Shaping a minibinder against a CBS domain-containing protein

A protein surface that mixes greasy side chains with charged ones and exposed backbone poses a double problem. A binder has to cover the nonpolar groups while leaving every polar group it approaches with a partner or with access to water. The target here, a CBS domain-containing protein from Bacillota, presents such a surface across its helices and loops, and the binder is a helical miniprotein of 69 residues. All structures and effects described here are computed, and none has been confirmed by experiment.

Target sequence: MKTVSEIMTKKIRICSPHDSLTTAAQIMRDINCGSVPVCEGNKVVGMITDRDIVINCVAEGKDSNKVHCHDCMTTDVVTCSPDTDIHECAQMMAKHQIRRIPVVQNGDIVGIIAIGDLAKENIFVNEAGEALSEISEQDHYNH

Starting binder: VSAEFIALELYLNDYGPDDAEVEAVARNVGRLPEENRRRLAAFLQERLPRVRSPRLRRNYERIIRALLQ

Co-folded model of the target and the binder:
């Protein structure tokens, strides 16, 4: 069993609630990702995404230098622990339709795990068992 | 459809990964048992017609090729 701590990124880029959306977008560009954790100190208080910026700033004709992360961020943040099994982590990403999950230990962000990290791991070995179970439950496709 | 298959679809629908990253994933899934490979290939092939971006289609095609070898 492989855990999140074994493959997570420990040197994370974050922004603060008071950072501009321009700052958040620059981080997204620099690390080639679509989301950035928003933190007060070491505590995750939100996530800001490229979609948040497009919908809440660009589409409304606002100046991204004057809109802040706390104005647009998601506050119901999906997180995991360093001890989370990587298969469980993949299930969380699929369920919530997200590509990056902050890793939190003792209330503090300690890393971030991305779907690309999981895709390079042997997470697909369990699929035969789950696939067999799902086949037995797929009667709605008989229409 | 398993959560892991959906997670791979999320990965492949992203412009971020470069060719080397996608190739590393292709090598990983190419080592799966034959039944897993067939099921995953069928899943991706069923989804491929919806993918309009030539760049993203290349990602799908690389993975499918590795699964079917």
């Amino acid at each position: 069993m492989k855990t999140v701590s074994e493959i997570m990124t420990k040197k994370i880029r974050i922004c603060s609630p008071h950072d501009s959306l321009t700052t958040a977008a620059q981080i997204m560009r620099d690390i080639n990702c679509g989301s950035v954790p928003v933190c007060e100190g070491n505590k995750v208080v939100g996530m800001i995404t490229d979609r948040d910026i497009v919908i809440n700033c660009v589409a409304e004709g606002k100046d991204s230098n004057k809109v802040h992360c706390h104005d647009c961020m998601t506050t119901d943040v999906v997180t995991c622990s360093p001890d989370t099994d990587i298969h469980e982590c993949a299930q969380m990403m699929a369920k919530h339709q997200i590509r990056r999950i902050p890793v939190v230990q003792n209330g503090d962000i300690v890393g971030i795990i991305a779907i690309g990290d999981l895709a390079k791991e042997n997470i697909f070995v369990n699929e035969a068992g789950e696939a067999l179970s799902e086949i037995s439950e797929q009667d709605h496709y008989n229409h | 459809v398993s959560a892991e298959f959906i997670a791979l679809e999320l990965y492949l629908n992203d412009y971020g990964p470069d060719d080397a990253e996608v190739e590393a994933v292709a090598r990983n899934v190419g080592r799966l048992p034959e039944e897993n490979r067939r099921r995953l290939a069928a899943f991706l092939q069923e989804r491929l017609p919806r993918v309009r971006s030539p760049r993203l289609r290349r990602n799908y095609e690389r993975i499918i090729r590795a699964l079917l070898q």

In the starting model, the binder's first helix runs past target Gln91, Ala94 and Ile115, while binder Leu8, Val29 and Leu32 gather around target Phe124. Binder Asn28 and Asn36 make hydrogen bonds to the target backbone. Each design introduces substitutions into the baseline, meaning the best binder so far, and is compared with it.

E4P/L10I/N28H is predicted to weaken binding. In the baseline, binder Glu4 rests against target Ile123 and Phe124, binder Leu10 lies among target Gln97, Arg99 and Ile115, and binder Asn28 bonds to the backbone of target Ala119 and Glu121. The variant cannot be placed reliably, so its contacts are unknown. Proline lacks an amide hydrogen, isoleucine branches close to the backbone and histidine repositions the polar atoms, and any of these could contribute.

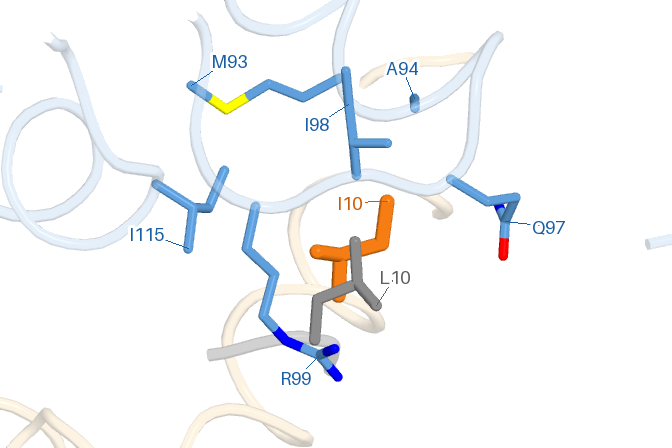
L10I near target Gln97, Arg99 and Ile115, with the old side chain in gray, the new one in orange and target residues in blue. Only one of the repeated predictions is pictured each time, with dashes for its possible hydrogen bonds; some don't hold up in repeat predictions, and the text doesn't count them.

With A7W/L10V/L32F, predicted affinity decreases. Binder Ala7 originally sits against target Ile115, where tryptophan would demand much more room. Valine shortens the reach of binder position 10, and phenylalanine enlarges a side chain that already meets target Phe124. No dependable binding geometry emerges, so a mismatch in size is only an inference.

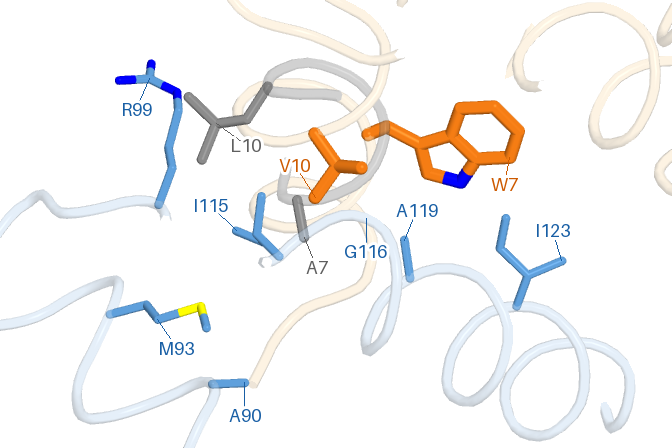
L10V and A7W, with target Ala90, Met93, Arg99 and Ile115.

V25M/L32I/N36H is expected to weaken binding. Binder Val25 contacts target Ala119 in the baseline, while binder Leu32 touches target Phe124 and binder Asn36 bonds to its backbone. The substitutions keep nonpolar positions nonpolar and the polar one polar, which suggests that shape matters too, although the new arrangement is too uncertain to show where.

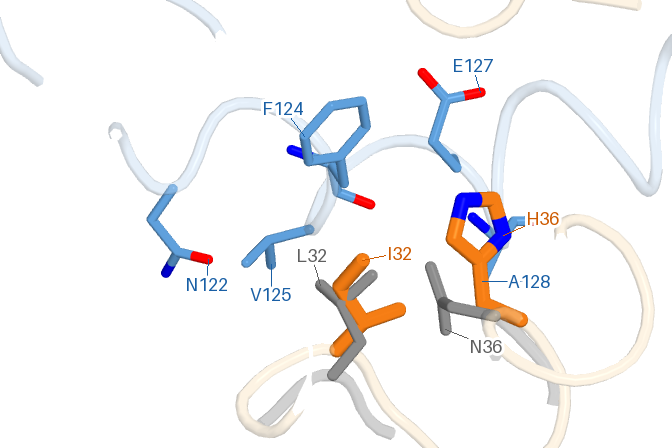
N36H and L32I laid onto the baseline pose, near target Phe124, Val125 and Ala128.

For S2N/A3F/R39W, modelled affinity decreases. Binder Ser2 and Arg39 only graze target Glu134 and Ala131, respectively, and binder Ala3 leans on target Gln91. Aromatic rings can bury more surface when they find a matching hollow, but this variant settles into no clear position, and the loss cannot be assigned to one substitution.

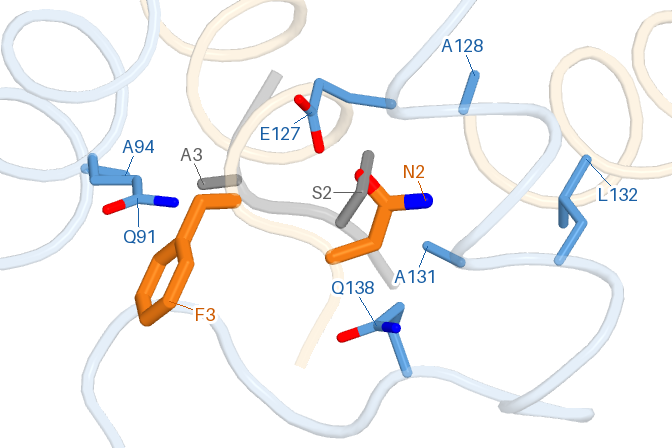
S2N and A3F, with target Gln91, Ala94 and Ala131.

E4M/G16E/R39D decreases predicted affinity. Binder Gly16 lies in a loop and makes a backbone hydrogen bond to target Asn32. Glycine allows backbone angles that are costly for other residues, so glutamate might distort that loop. The design also removes the charge at binder position 4 and reverses it at 39, and without a trustworthy model of the complex these explanations all stay open.

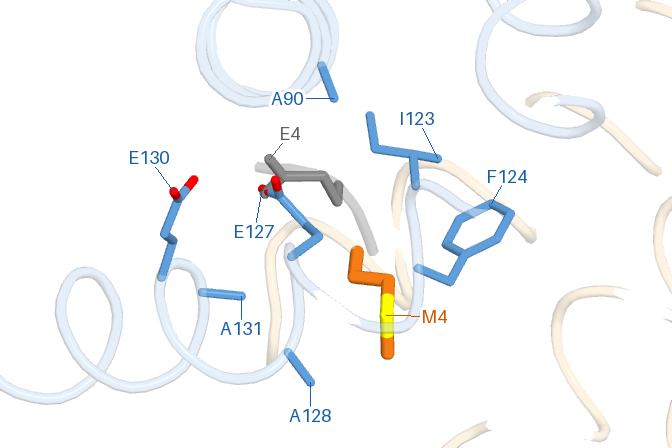
E4M beside target Ile123, Phe124 and Glu127.

The combination A3M/D14Y/N28Y is predicted to weaken binding. Binder Asp14 starts out against target Arg99, and tyrosine removes a negative charge from beside that positive side chain. At binder position 28, a bulky phenol is unlikely to reproduce the backbone hydrogen bonds of a short amide. Both arguments rest on the old contacts, since the new ones are unresolved.

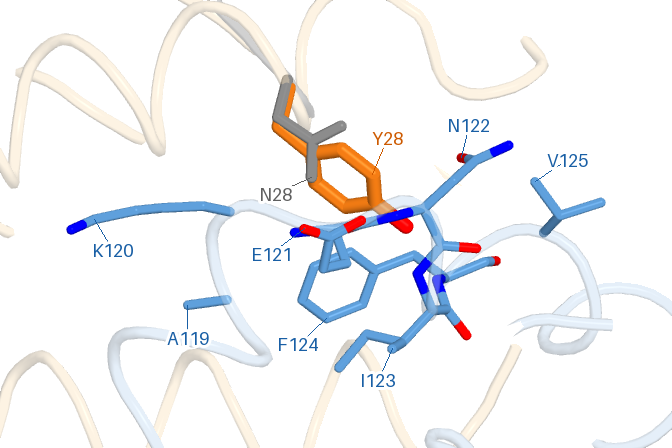
N28Y superimposed on the baseline pose, with target Ala119, Lys120 and Glu121.

Computed affinity decreases with I6V/L8H/N28V. Valine trims binder Ile6, which touches target Ala94, and histidine brings polarity to the place where binder Leu8 meets target Phe124. Valine at binder position 28 has no side-chain atoms that can hydrogen bond. The variant's placement is uncertain, but the last two substitutions plausibly put the opposite chemistry where it is least suited.

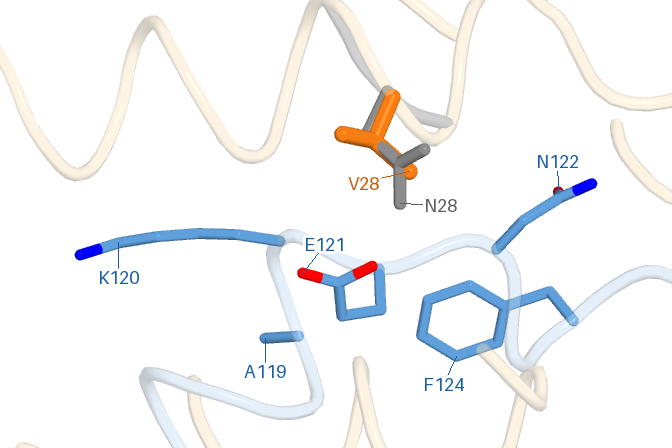
N28V on the baseline pose, near target Ala119, Glu121 and Asn122.

V29A alone is predicted to weaken binding. Binder Val29, in the second helix, is part of the nonpolar cluster around target Phe124, and alanine has two fewer carbons. Although the variant gives no reliable structure of the complex, the effect belongs to this one position. The likeliest reading is that the smaller side chain leaves the target's ring less well covered.

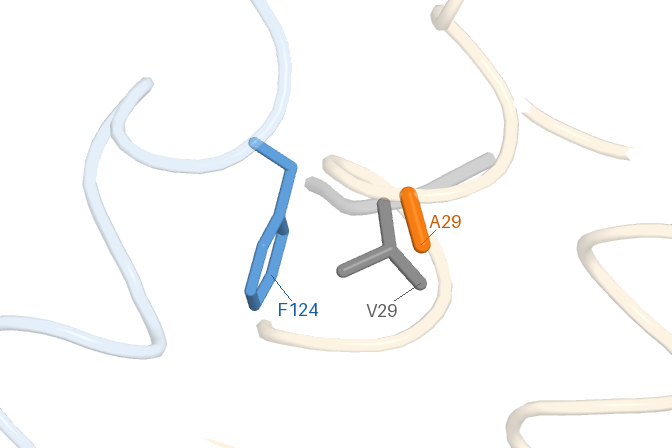
V29A next to target Phe124.

With E21A/N28L/R39Y, binding is expected to weaken. Binder Glu21 only brushes target Lys120, and binder Arg39 is similarly peripheral. Leucine resembles asparagine in outline but cannot supply the hydrogen bonds of binder Asn28. The new contacts cannot be read. Histidine, tyrosine, valine and leucine at position 28 all accompany losses, which points toward the amide, though each comes with other substitutions.

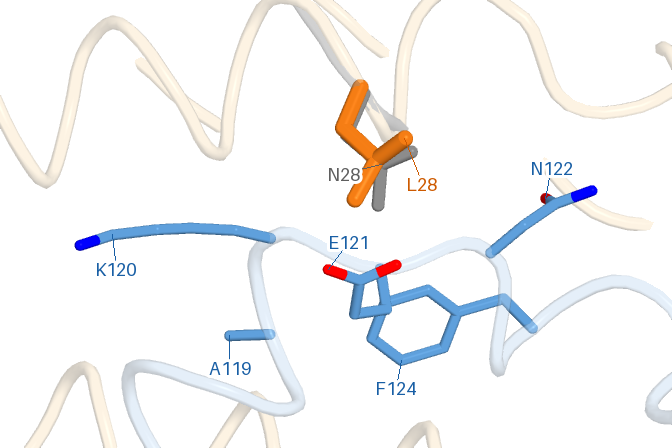
N28L overlaid on the baseline pose, with target Ala119, Lys120 and Glu121.

E4K/D14F/V25L brings a decrease in modelled affinity. The binder loses two acidic residues and gains a lysine, which may suit a site bearing target Arg99 and Lys120 poorly. Leucine also adds bulk where binder Val25 meets target Ala119. The complex is too poorly defined to separate charge from crowding.

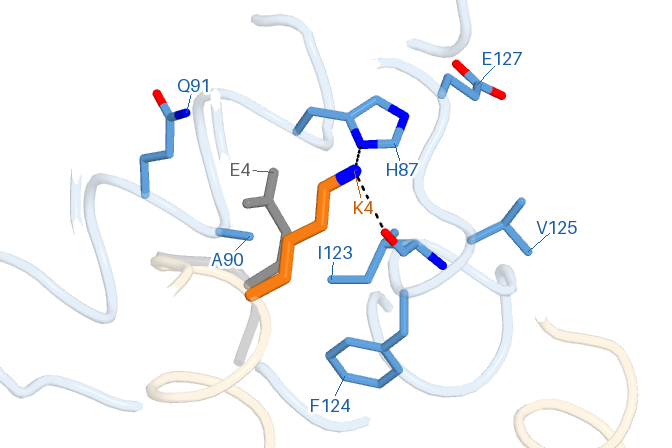
E4K among target Gln91, Ile123, Phe124 and Glu127.

V1I/F5S/N36Y is predicted to weaken binding. In the baseline, binder Val1 bonds through its backbone to target Glu134, and binder Phe5 has no lasting contact with the target. Serine could make the first helix less stable, while tyrosine replaces the amide that reaches the backbone of target Phe124. Neither idea can be checked, because the variant has no well-defined placement.

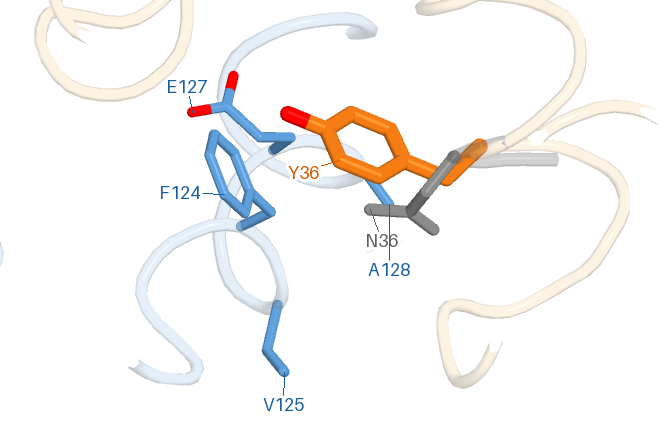
N36Y laid onto the baseline pose, beside target Phe124, Val125 and Ala128.

L8M leaves predicted affinity about unchanged. Methionine is nonpolar and close to leucine in volume, so it may cover target Phe124 much as binder Leu8 does, though its actual position is unresolved. The substitution offers no clear gain and is not kept.

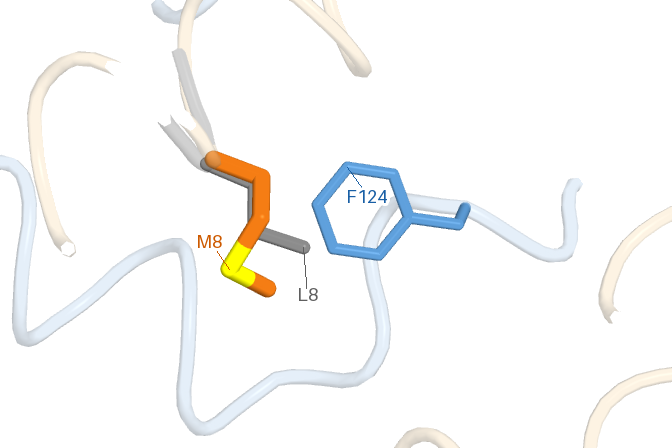
L8M next to target Phe124.

With N36F alone, computed affinity decreases. Phenylalanine cannot make the hydrogen bond that binder Asn36 offers to the backbone of target Phe124, and no credible pose shows the two rings pairing instead. This suggests that a residue beside an aromatic group may serve best as a partner for its backbone. The starting binder is still the baseline.

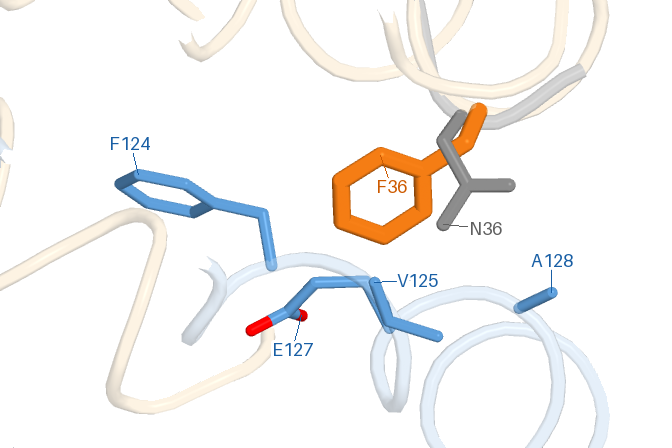
N36F on the baseline pose, with target Phe124, Glu127 and Ala128.

I6R is predicted to strengthen binding greatly. Binder Ile6, in the first helix, lies against target Ala94, whereas the arginine makes only glancing contact there, so the contacts do not explain the gain. A flexible, charged side chain may suit this edge of the interface better than a branched nonpolar one, but that is conjecture. This design becomes the baseline.

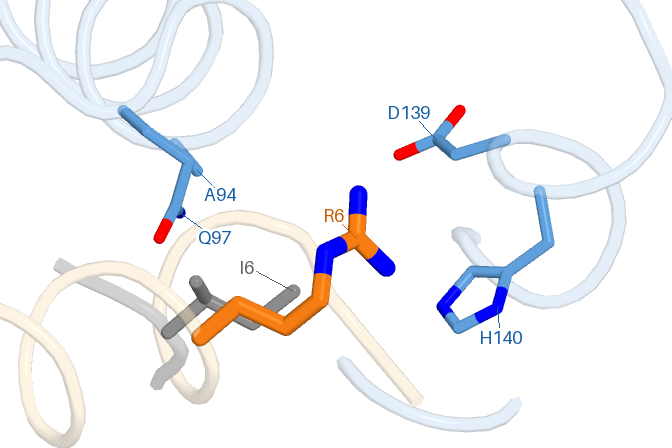
I6R, with target Ala94, Gln97, Asp139 and His140.

Adding V1P/A3L/E61R increases predicted affinity. Where binder Ala3 touched target Gln91, leucine reaches both Gln91 and Ala94 on the target helix. Its neighbour, binder Glu4, gains a hydrogen bond and close contact with target Gln91. Binder positions 1 and 61 have no persistent target contact either before or after this step. Leucine is therefore the most visible explanation, although the design does not isolate it. All three substitutions join Arg6 in the new baseline.

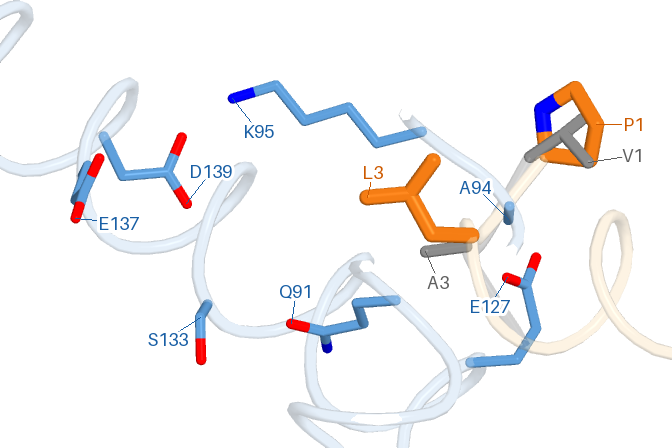
A3L and V1P, with target Gln91, Ala94 and Lys95.

A7V causes a large decrease in modelled affinity. In the current baseline, binder Ala7 fits against target Ala90. Valine meets target Ile115 instead, and the binder shifts: its Glu4 loses the hydrogen bond and contact with target Gln91, and its Leu10 leaves target Gln97. There seems to be room for only a methyl group here, so that a branched side chain displaces the helix and disturbs contacts a turn away on either side. Alanine stays.

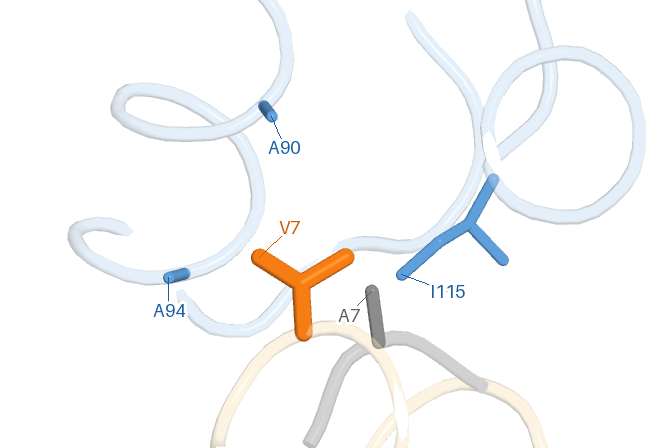
A7V among target Ala90, Ala94 and Ile115.

E4S/N36H/S53D is expected to weaken binding sharply. Serine at binder position 4 gives up target Gln91 and Ile123 for contact and a backbone hydrogen bond with target Glu127. Binder His36 rests on target Ala128 without the former bond to target Phe124, and binder position 53 makes no stable contact in either form. The binder moves, gaining contacts with target Met93, Lys120 and Ala128. However, binder Ala7 leaves target Ala90, binder Leu10 leaves target Ile115, and the baseline's salt bridge between binder Asp14 and target Arg99 breaks. The new contacts apparently fail to repay these losses.

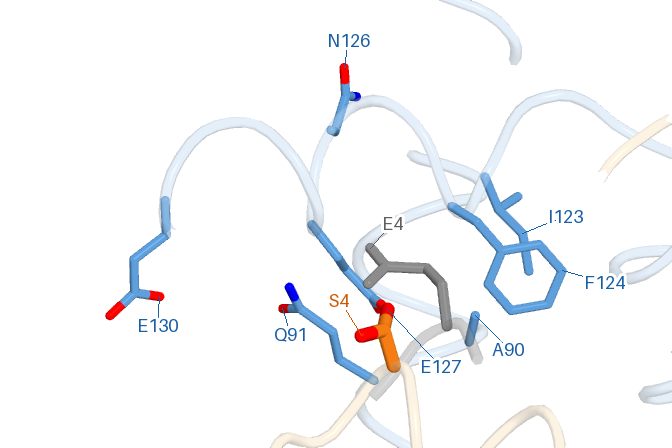
E4S, with target Gln91, Ile123 and Glu127.

With E4S/A24E/N36H, predicted affinity decreases steeply. Binder position 24 contacts target Lys120 as either alanine or glutamate, and no salt bridge appears despite the opposite charges. Binder Ser4 and His36 take the same partners as in the preceding design, and the binder again shifts, losing the same contacts with target Ala90 and Ile115 and the salt bridge to target Arg99. A new hydrogen bond from binder Arg6 to the backbone of target Ala94 does not compensate. The repeated pattern implicates the shared E4S/N36H pair, without separating its members.

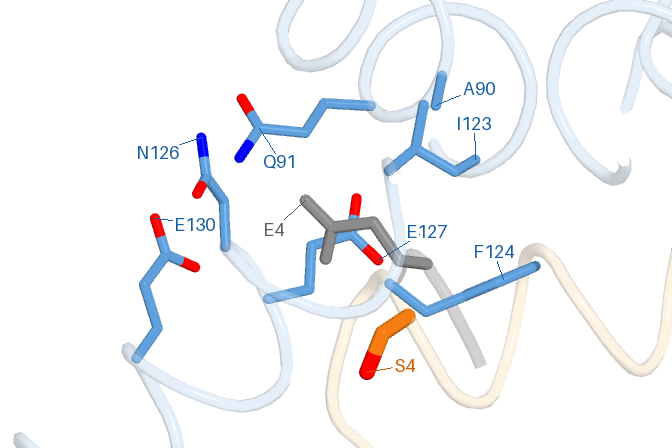
E4S near target Ala90, Gln91, Phe124 and Glu127.

The best design overall is V1P/A3L/I6R/E61R, which has a confidently modelled interface and is predicted to bind far more strongly than the starting binder.

Final binder: PSLEFRALELYLNDYGPDDAEVEAVARNVGRLPEENRRRLAAFLQERLPRVRSPRLRRNYRRIIRALLQ

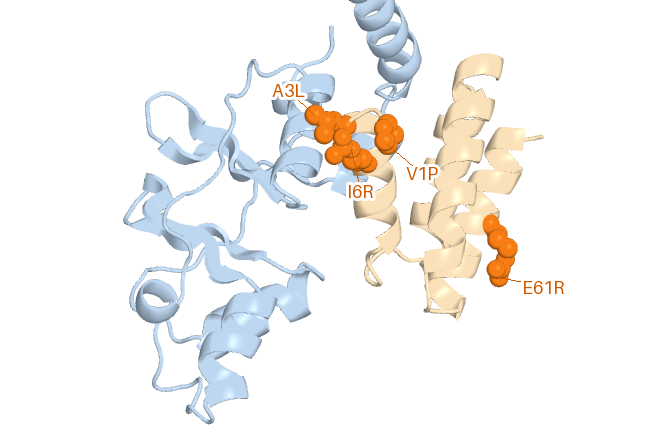
The whole final complex, with the target in pale blue, the binder in pale orange and side chains that differ from the start as orange spheres.

The predictions favor a binder that surrounds target Phe124 with nonpolar side chains, here binder Leu8, Val29, Leu32 and Leu40, and covers target Ile115 and Ala119 with binder Leu10, Tyr11 and Val25. Along the binder's first helix, they favor a small alanine at position 7 and arginine over isoleucine at 6, the clearest single gain even though its cause is unexplained. Leucine at binder position 3, spanning target Gln91 and Ala94, is supported as part of a combination.

Around this core, the favored design keeps closely matched polar partners: binder Glu4 with target Gln91, binder Asp14 with target Arg99, the backbone of binder Gly16 with target Asn32, and binder Asn28 and Asn36 with the target backbone. On the binder, the predictions argue against branching at position 7, shrinking position 29 and putting a ring in place of the amide at 36. With less certainty, they also discourage replacing Glu4, Asp14 or Asn28.